# Side-chain swaps in a minibinder for RNA polymerase II subunit 4

The target was DNA-directed RNA polymerase II subunit 4 from Mesangiospermae.

Target sequence: MSGEEEENAAELKIGDEFLKAKCLMNCEVSLILEHKFEQLQQISEDPMNQVSQVFEKSLQYVKRFSRYKNPDAVRQVREILSRHQLTEFELCVLGNLCPETVEEAVAMVPSLKTKGRAHDDEAIEKMLNDLSLVKRFE

Starting binder, the first parent: GEEIEYYYDENGNEVAEVHVYDDDGNELYEVDVIRTPLSDDRYIVYVIVKFLVGGKEIKELMVVVKEEDEETIEEEVEEGLDVAEELYEVLQ

A model of the two together, with the target as the first chain:
Amino acid sequence: MSGEEEENAAELKIGDEFLKAKCLMNCEVSLILEHKFEQLQQISEDPMNQVSQVFEKSLQYVKRFSRYKNPDAVRQVREILSRHQLTEFELCVLGNLCPETVEEAVAMVPSLKTKGRAHDDEAIEKMLNDLSLVKRFE
Amino acid sequence: GEEIEYYYDENGNEVAEVHVYDDDGNELYEVDVIRTPLSDDRYIVYVIVKFLVGGKEIKELMVVVKEEDEETIEEEVEEGLDVAEELYEVLQ
Repeated sequence: MSGEEEENAAELKIGDEFLKAKCLMNCEVSLILEHKFEQLQQISEDPMNQVSQVFEKSLQYVKRFSRYKNPDAVRQVREILSRHQLTEFELCVLGNLCPETVEEAVAMVPSLKTKGRAHDDEAIEKMLNDLSLVKRFE
Repeated sequence: GEEIEYYYDENGNEVAEVHVYDDDGNELYEVDVIRTPLSDDRYIVYVIVKFLVGGKEIKELMVVVKEEDEETIEEEVEEGLDVAEELYEVLQ
């Protein structure tokens, strides 16, 4: 198990407790809420059971900031990022912000370059290229 | 009930900590909104949701990350809390 508390010292200084928790990307939250929306619509013949305005606003909010829409693409993004020995927080930042260059990725996630980690520029570039292909063929 | 605290952290980021409780005073989840400068007039906003489910401790971290130049942290909190509530209801 990695010492998650230490690898994030250069960023938001988020407590190590939730660095161990499963992190959901915007696109994953969007799929979860979309599924709920579809369920609610299937049972909504009662005038008092309309999907709430707050729910619809929340769904739109998350969808607007989701970089991947297709469920297969979302799964592929998680799979690609999971191969790169990232904390769940790092994975979610990269999957949400989708940097185009190694420089951008390191600026967004400085902890990638913490001494002793295996994230050289070639590895980061390959990761970004793989994500780019998922987006192009979504 | 909700308890909200606004402050600036040691790096100068705007932070809102929101603790959400049931009618009996048990904490259901926490939402942290962090607004970090990215460049000139752009910000990265993080919305982090921590679930504390009674009878079973499950922690789910949600990171809603966006670039924004116009909204206040109070507006971000409103949107983030709505999403957190809907997600909490789905995941319990």

All structures and outcomes here were computed rather than measured, so real binding may differ.

## 1. V63I+V83N

Predicted affinity fell sharply with V63I+V83N. In the parent, strand residue V63 lay against target C23, F89 and C92, while helix residue V83 met target S58, Y61 and V62. The mutant could not be placed reliably. A polar asparagine may have suited that largely nonpolar patch poorly, though the bulkier isoleucine could also have contributed.

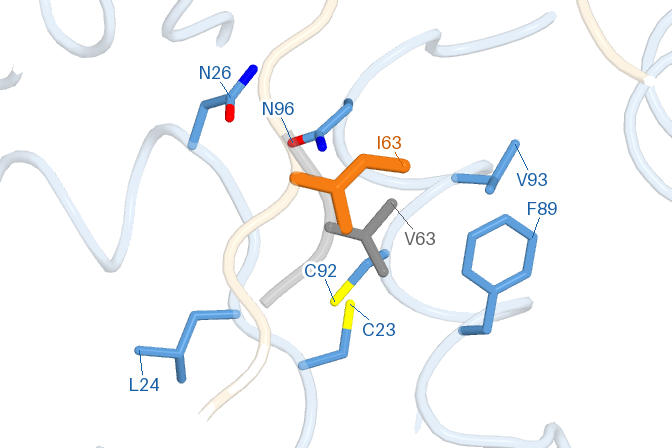
V63I near target C23, F89, C92 and N96, with the old side chain gray, the new one orange and target residues blue. These views use one predicted model apiece and draw its polar contacts as dashes; the discussion ignores those that don't recur across predictions.

## 2. L61E+V63S

The calculation disfavored L61E+V63S. Binder position 61 kept its backbone hydrogen bond to target K22, while the bond to target L24 passed to S63. Neither new side chain reproduced the old contacts with target C23, F89 and C92, suggesting that backbone pairing could not replace nonpolar burial.

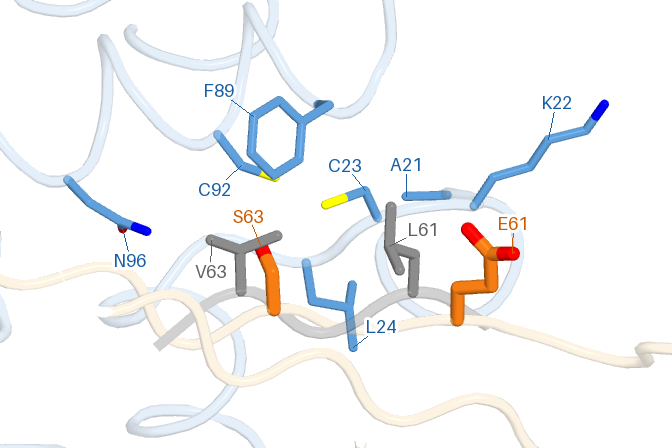
L61E+V63S beside target K22, C23, L24 and F89.

## 3. K50E+L87Q

With K50E+L87Q, computed binding went down steeply. Binder K50 had rested against target F18, and helix residue L87 against target V29 and I32. No dependable complex emerged for the mutant. Putting an amide against aliphatic side chains was a plausible cause, but could not be separated from the charge reversal.

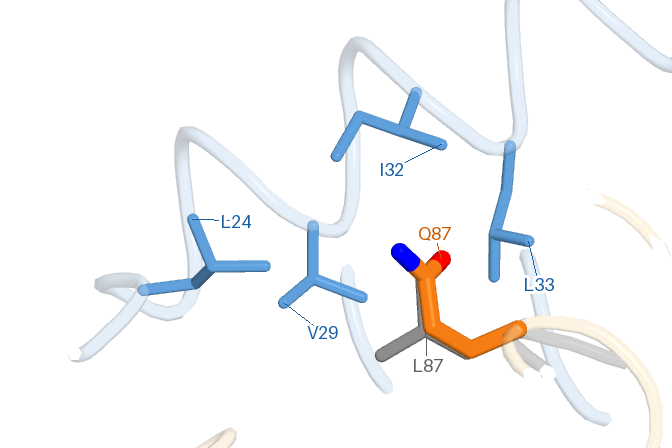
L87Q, overlaid on the parent's pose, near target V29, I32 and L33.

## 4. E60L+V65G

E60L+V65G left predicted affinity about level, and the parent was retained. On the binder's fifth strand, leucine settled against target L24, which glutamate had only grazed. Glycine, lacking a side chain, gave up valine's close contact with target N96 and L97. A gain and a loss may have cancelled.

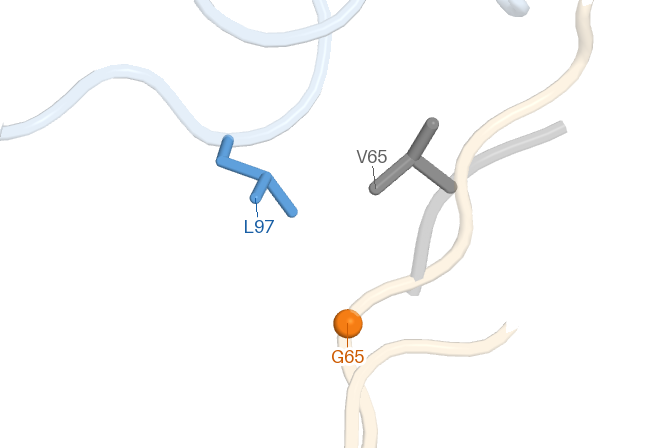
V65G beside target L97, with the parent overlaid on the new pose.

## 5. E78D+V83S

Predicted affinity fell for E78D+V83S. In the binder helix, D78 lost a faint contact with target K57, and S83 kept target Y61 but not S58 or V62. The binder shifted, and a new salt bridge from its D82 to target K57 apparently did not compensate. As with asparagine, a polar residue at 83 may have been a poor substitute for valine.

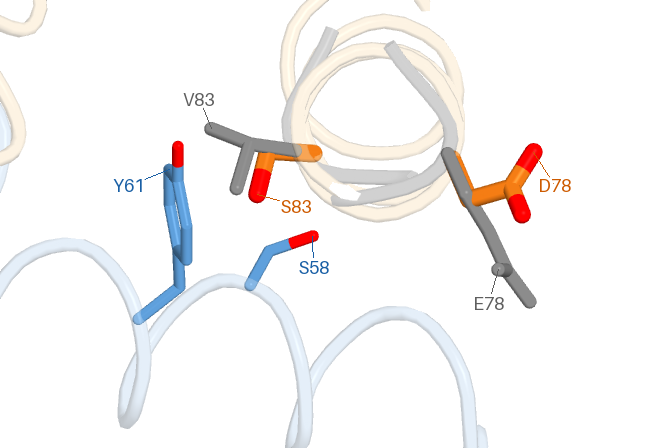
E78D+V83S with target S58 and Y61, the parent superimposed on the new pose.

## 6. E60I+V63D+D82N

Computed binding went up with E60I+V63D+D82N, which became the parent. Binder I60 lay against target L24. D63 left target C23, F89 and C92, hydrogen-bonded to target N96 and made a backbone hydrogen bond with target N26. N82 added a backbone hydrogen bond with target S58.

The pose also shifted: binder K59 now paired with the backbone of target L24, and binder L61 reached target F89 and C92. Leucine thus covered the nonpolar patch that valine had vacated, which may explain why aspartate was tolerated. No single swap could be credited.

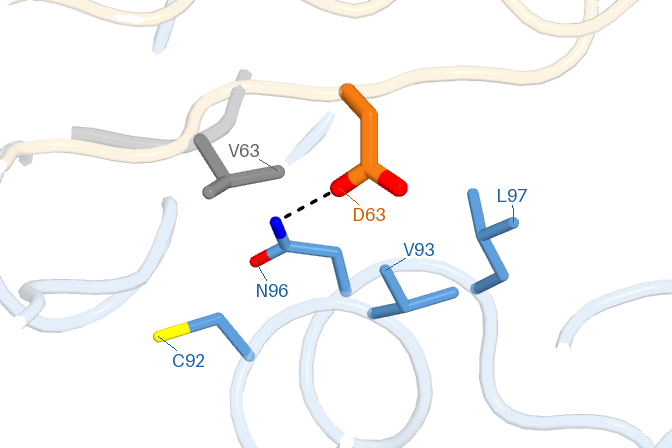
V63D among target C92, V93, N96 and L97, with the earlier binder overlaid on the new pose.

## 7. I48M+E86D

I48M+E86D was disfavored by the calculation relative to the new parent. Binder strand position 48 traded a glancing contact with target F89 for one with C23. In the helix, D86 stayed against target F55 and gained a hydrogen bond to target S58. These contacts did not explain the decline.

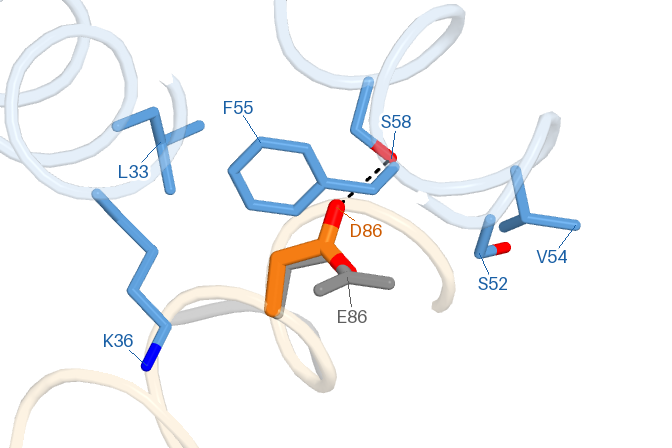
E86D near target V54, F55 and S58.

## 8. K56E+L87K

K56E+L87K brought a large fall in predicted affinity. Binder K56 had no steady partner, whereas L87 had nestled against target V29, I32 and L33. The mutant's placement was uncertain. Burying a charge is costly, and together with L87Q this suggested a need for a hydrophobic residue at 87, although neither swap was tested alone.

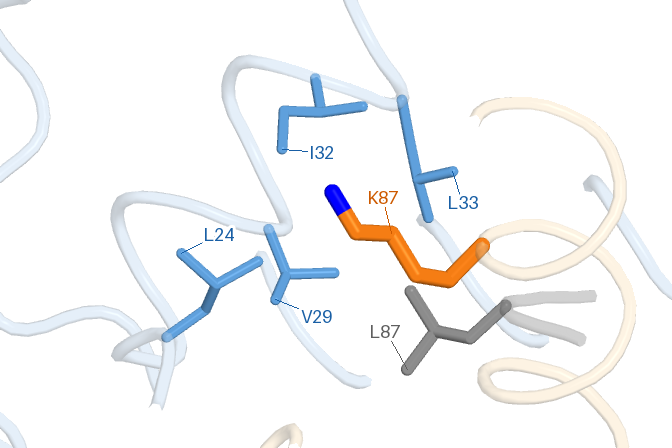
L87K facing target V29, I32 and L33.

## 9. I44L+L61F+E86K

The calculation strongly disfavored I44L+L61F+E86K. Binder L61 had combined backbone hydrogen bonds to target L24 and N96 with nonpolar contacts to target F89, C92 and V93. F61 lost all of these and merely brushed target N26, so the rigid ring probably did not fit. Binder L44 also lost target M108, while K86 added target V54.

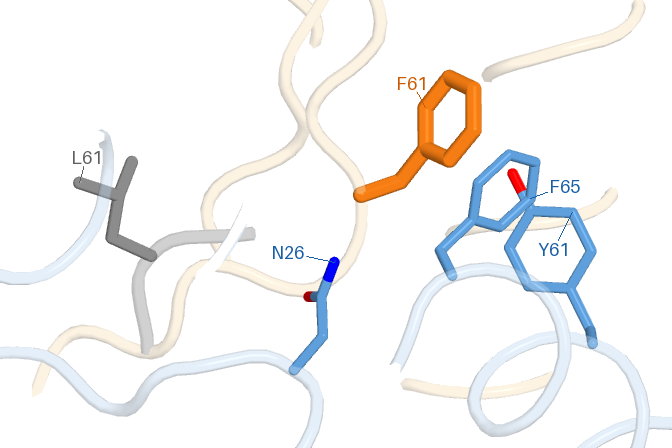
L61F with target N26, Y61 and F65, the parent overlaid on the new pose.

## 10. L38R+V90A

Computed binding went down with L38R+V90A. Binder strand residue L38 had covered target A107 and M108, but arginine only skimmed M108. In the helix, A90 kept target K36 and lost I32. Both swaps reduced nonpolar contact, and either could have been responsible.

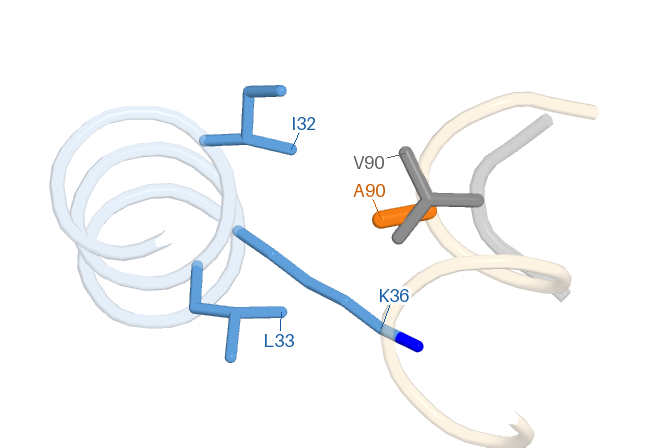
V90A near target I32, L33 and K36.

## 11. Y46V+V47F+L91I

For Y46V+V47F+L91I, predicted affinity dropped steeply. On the binder's fourth strand, V46 still met target F89 and F47 pressed more closely against target Y61; in the helix, I91 reached target L19. Binder L38 lost target A107, but the contacts offered little explanation for so large a fall.

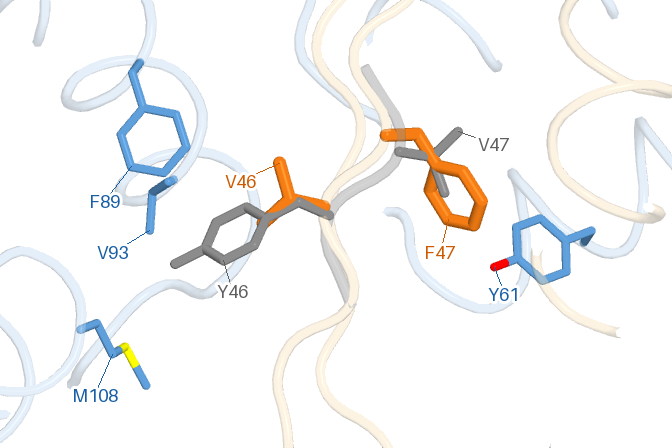
Y46V+V47F with target Y61, F89, V93 and M108.

## 12. K59I+V64I

K59I+V64I lowered computed binding. Binder K59 had paired its backbone with target K22 and L24, whereas I59 simply leaned on L24. Binder position 64 moved from target F65 to L97. In the shifted pose, binder L61 also lost its backbone bond to target L24, so disrupted strand pairing was a likely cost.

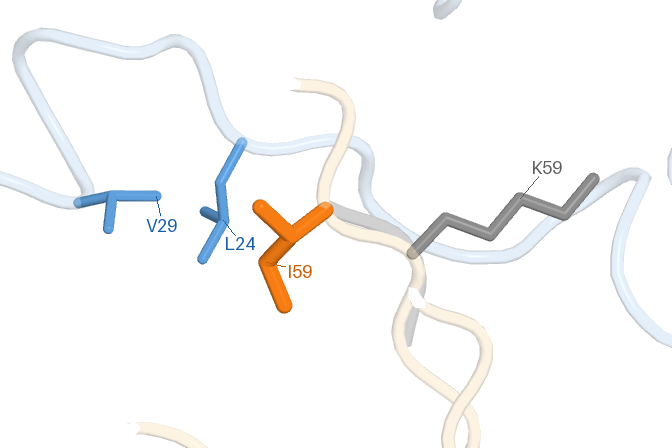
K59I beside target L24 and V29, with the parent superimposed on the new pose.

## 13. K50R+E86V

Predicted affinity rose with K50R+E86V, and both swaps passed into the new parent. Binder position 50 had no steady target contact before or after. Helix residue E86 had met only target F55, while V86 lay against V54, F55 and S58. A compact nonpolar side chain plausibly suited this patch better than a carboxylate, though an indirect effect of R50 remained possible.

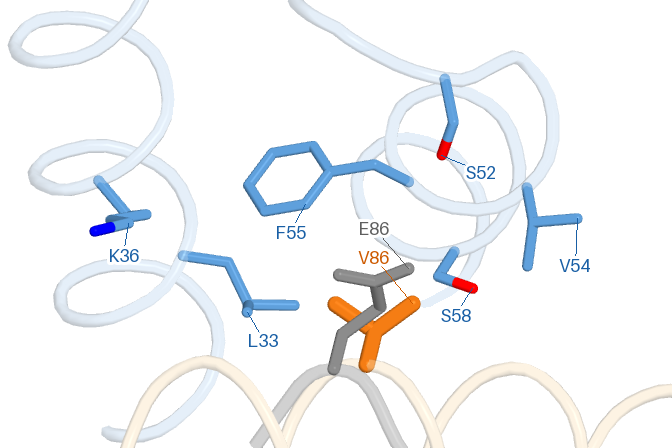
E86V beside target V54, F55 and S58.

## 14. E17K+V64A+V65R

The calculation disfavored E17K+V64A+V65R. Binder position 17 made no steady contact either way. The strand valines had rested on target F65 and L97, but their replacements made only marginal contacts, and binder D63 lost its hydrogen bond to target N96. Alanine may have been too small, and arginine too polar, for this surface.

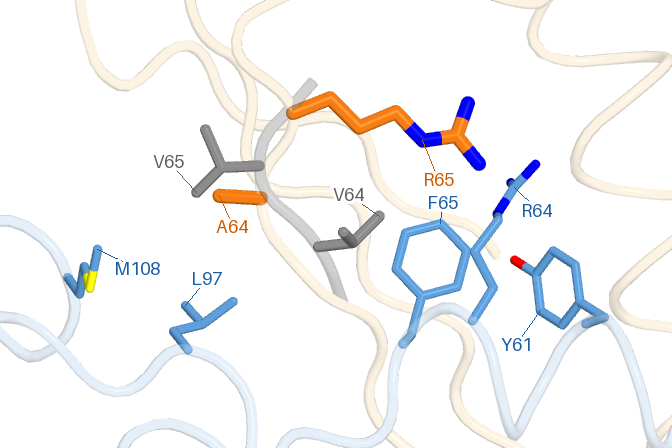
V64A+V65R near target Y61, F65 and L97.

## 15. D32N+I58P

Computed binding was essentially unchanged by D32N+I58P, and the parent stayed. Binder position 32 had no lasting target partner in either form. P58 sat more closely against target L24 than isoleucine had, without evident benefit.

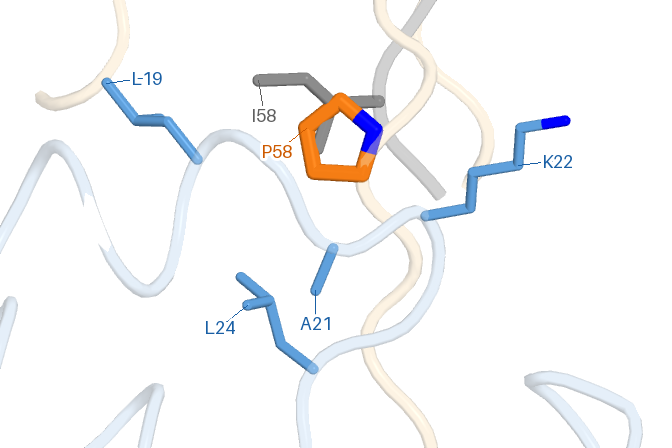
I58P near target L19, K22 and L24.

## 16. V86I+L91D

V86I+L91D sent predicted affinity sharply down. In the binder helix, I86 kept target V54 and F55 but lost S58, and D91 gave up leucine's light contact with target L19 and I32. These changes seemed modest for the outcome. Extra bulk at 86, or a charge near nonpolar residues, may have mattered.

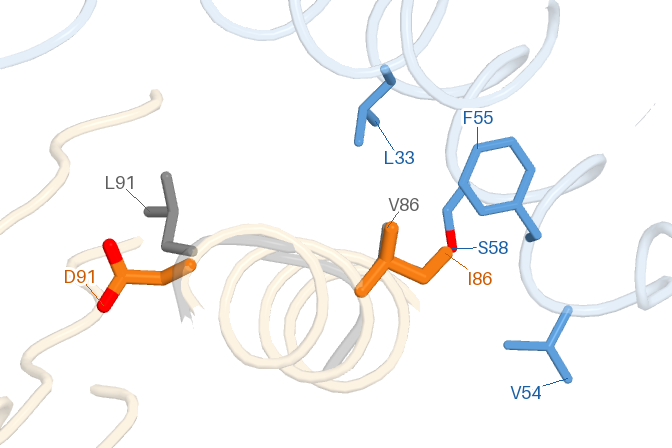
V86I+L91D with target L33, V54, F55 and S58, the parent overlaid on the new pose.

## 17. V64Y+V65F+V86Y

With V64Y+V65F+V86Y, computed binding went down. Binder Y64 gained a hydrogen bond to target Y61, and binder F65 reached target M108. However, Y86 lost target V54 and S58, and binder N82 lost its backbone bond with target S58. The large ring in the helix may have cost more than the strand gained.

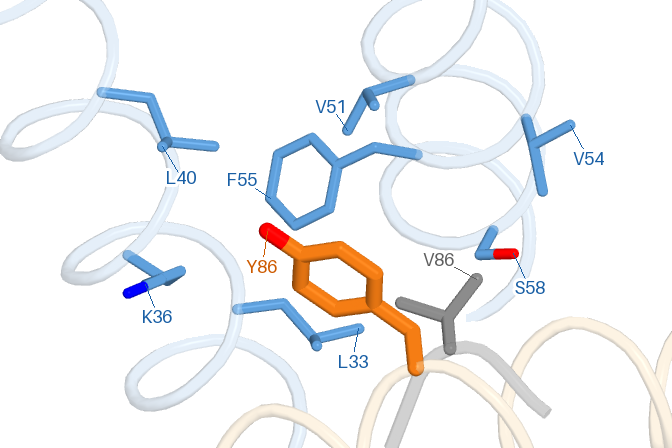
V86Y among target L33, K36, V54, F55 and S58.

## What the target wants from a binder

The best design overall was mutant 13, carrying K50R+E60I+V63D+D82N+E86V relative to the start.

Its sequence: GEEIEYYYDENGNEVAEVHVYDDDGNELYEVDVIRTPLSDDRYIVYVIVRFLVGGKEIKILMDVVKEEDEETIEEEVEEGLNVAEVLYEVLQ

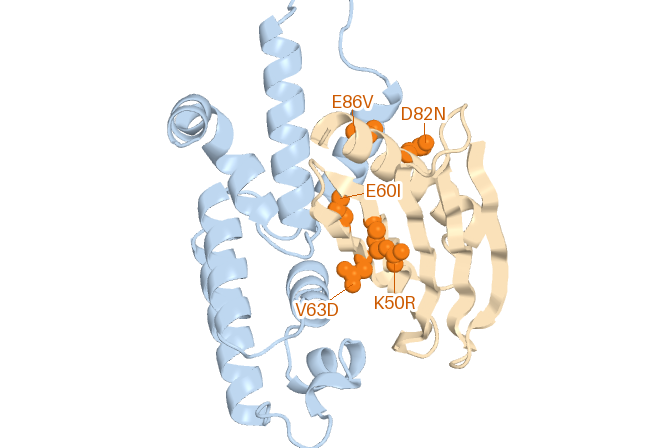
The final complex, with the target pale blue, the binder pale orange and side chains that differ from the start as orange spheres.

The predictions favored an interface carried mainly by a strand and a helix. On the strand, binder K59 and L61 paired with the target backbone around K22 and L24, and L61 covered target F89, C92 and V93. Aliphatic residues at binder positions 60, 64 and 65 met target L24, F65 and L97, respectively, while D63 supplied a polar partner for target N96. From other strands, binder L38, I44 and Y46 extended the nonpolar cover.

On the helix, the calculation favored valine at 83 against target Y61 and V62, valine at 86 against target V54 and F55, and leucine at 87 against target V29 and L33. Binder N82 and V90 flanked these, meeting target S58 and K36.

Disfavored mutants carried polar residues at binder positions 83 or 87, a charge or ring at 61, larger replacements for V86, or disrupted strand pairing. Because swaps always came in groups, these preferences remained inferences. Added contacts alone did not ensure a rise in predicted affinity; the predictions favored well-fitting side chains that kept both strand and helix seated.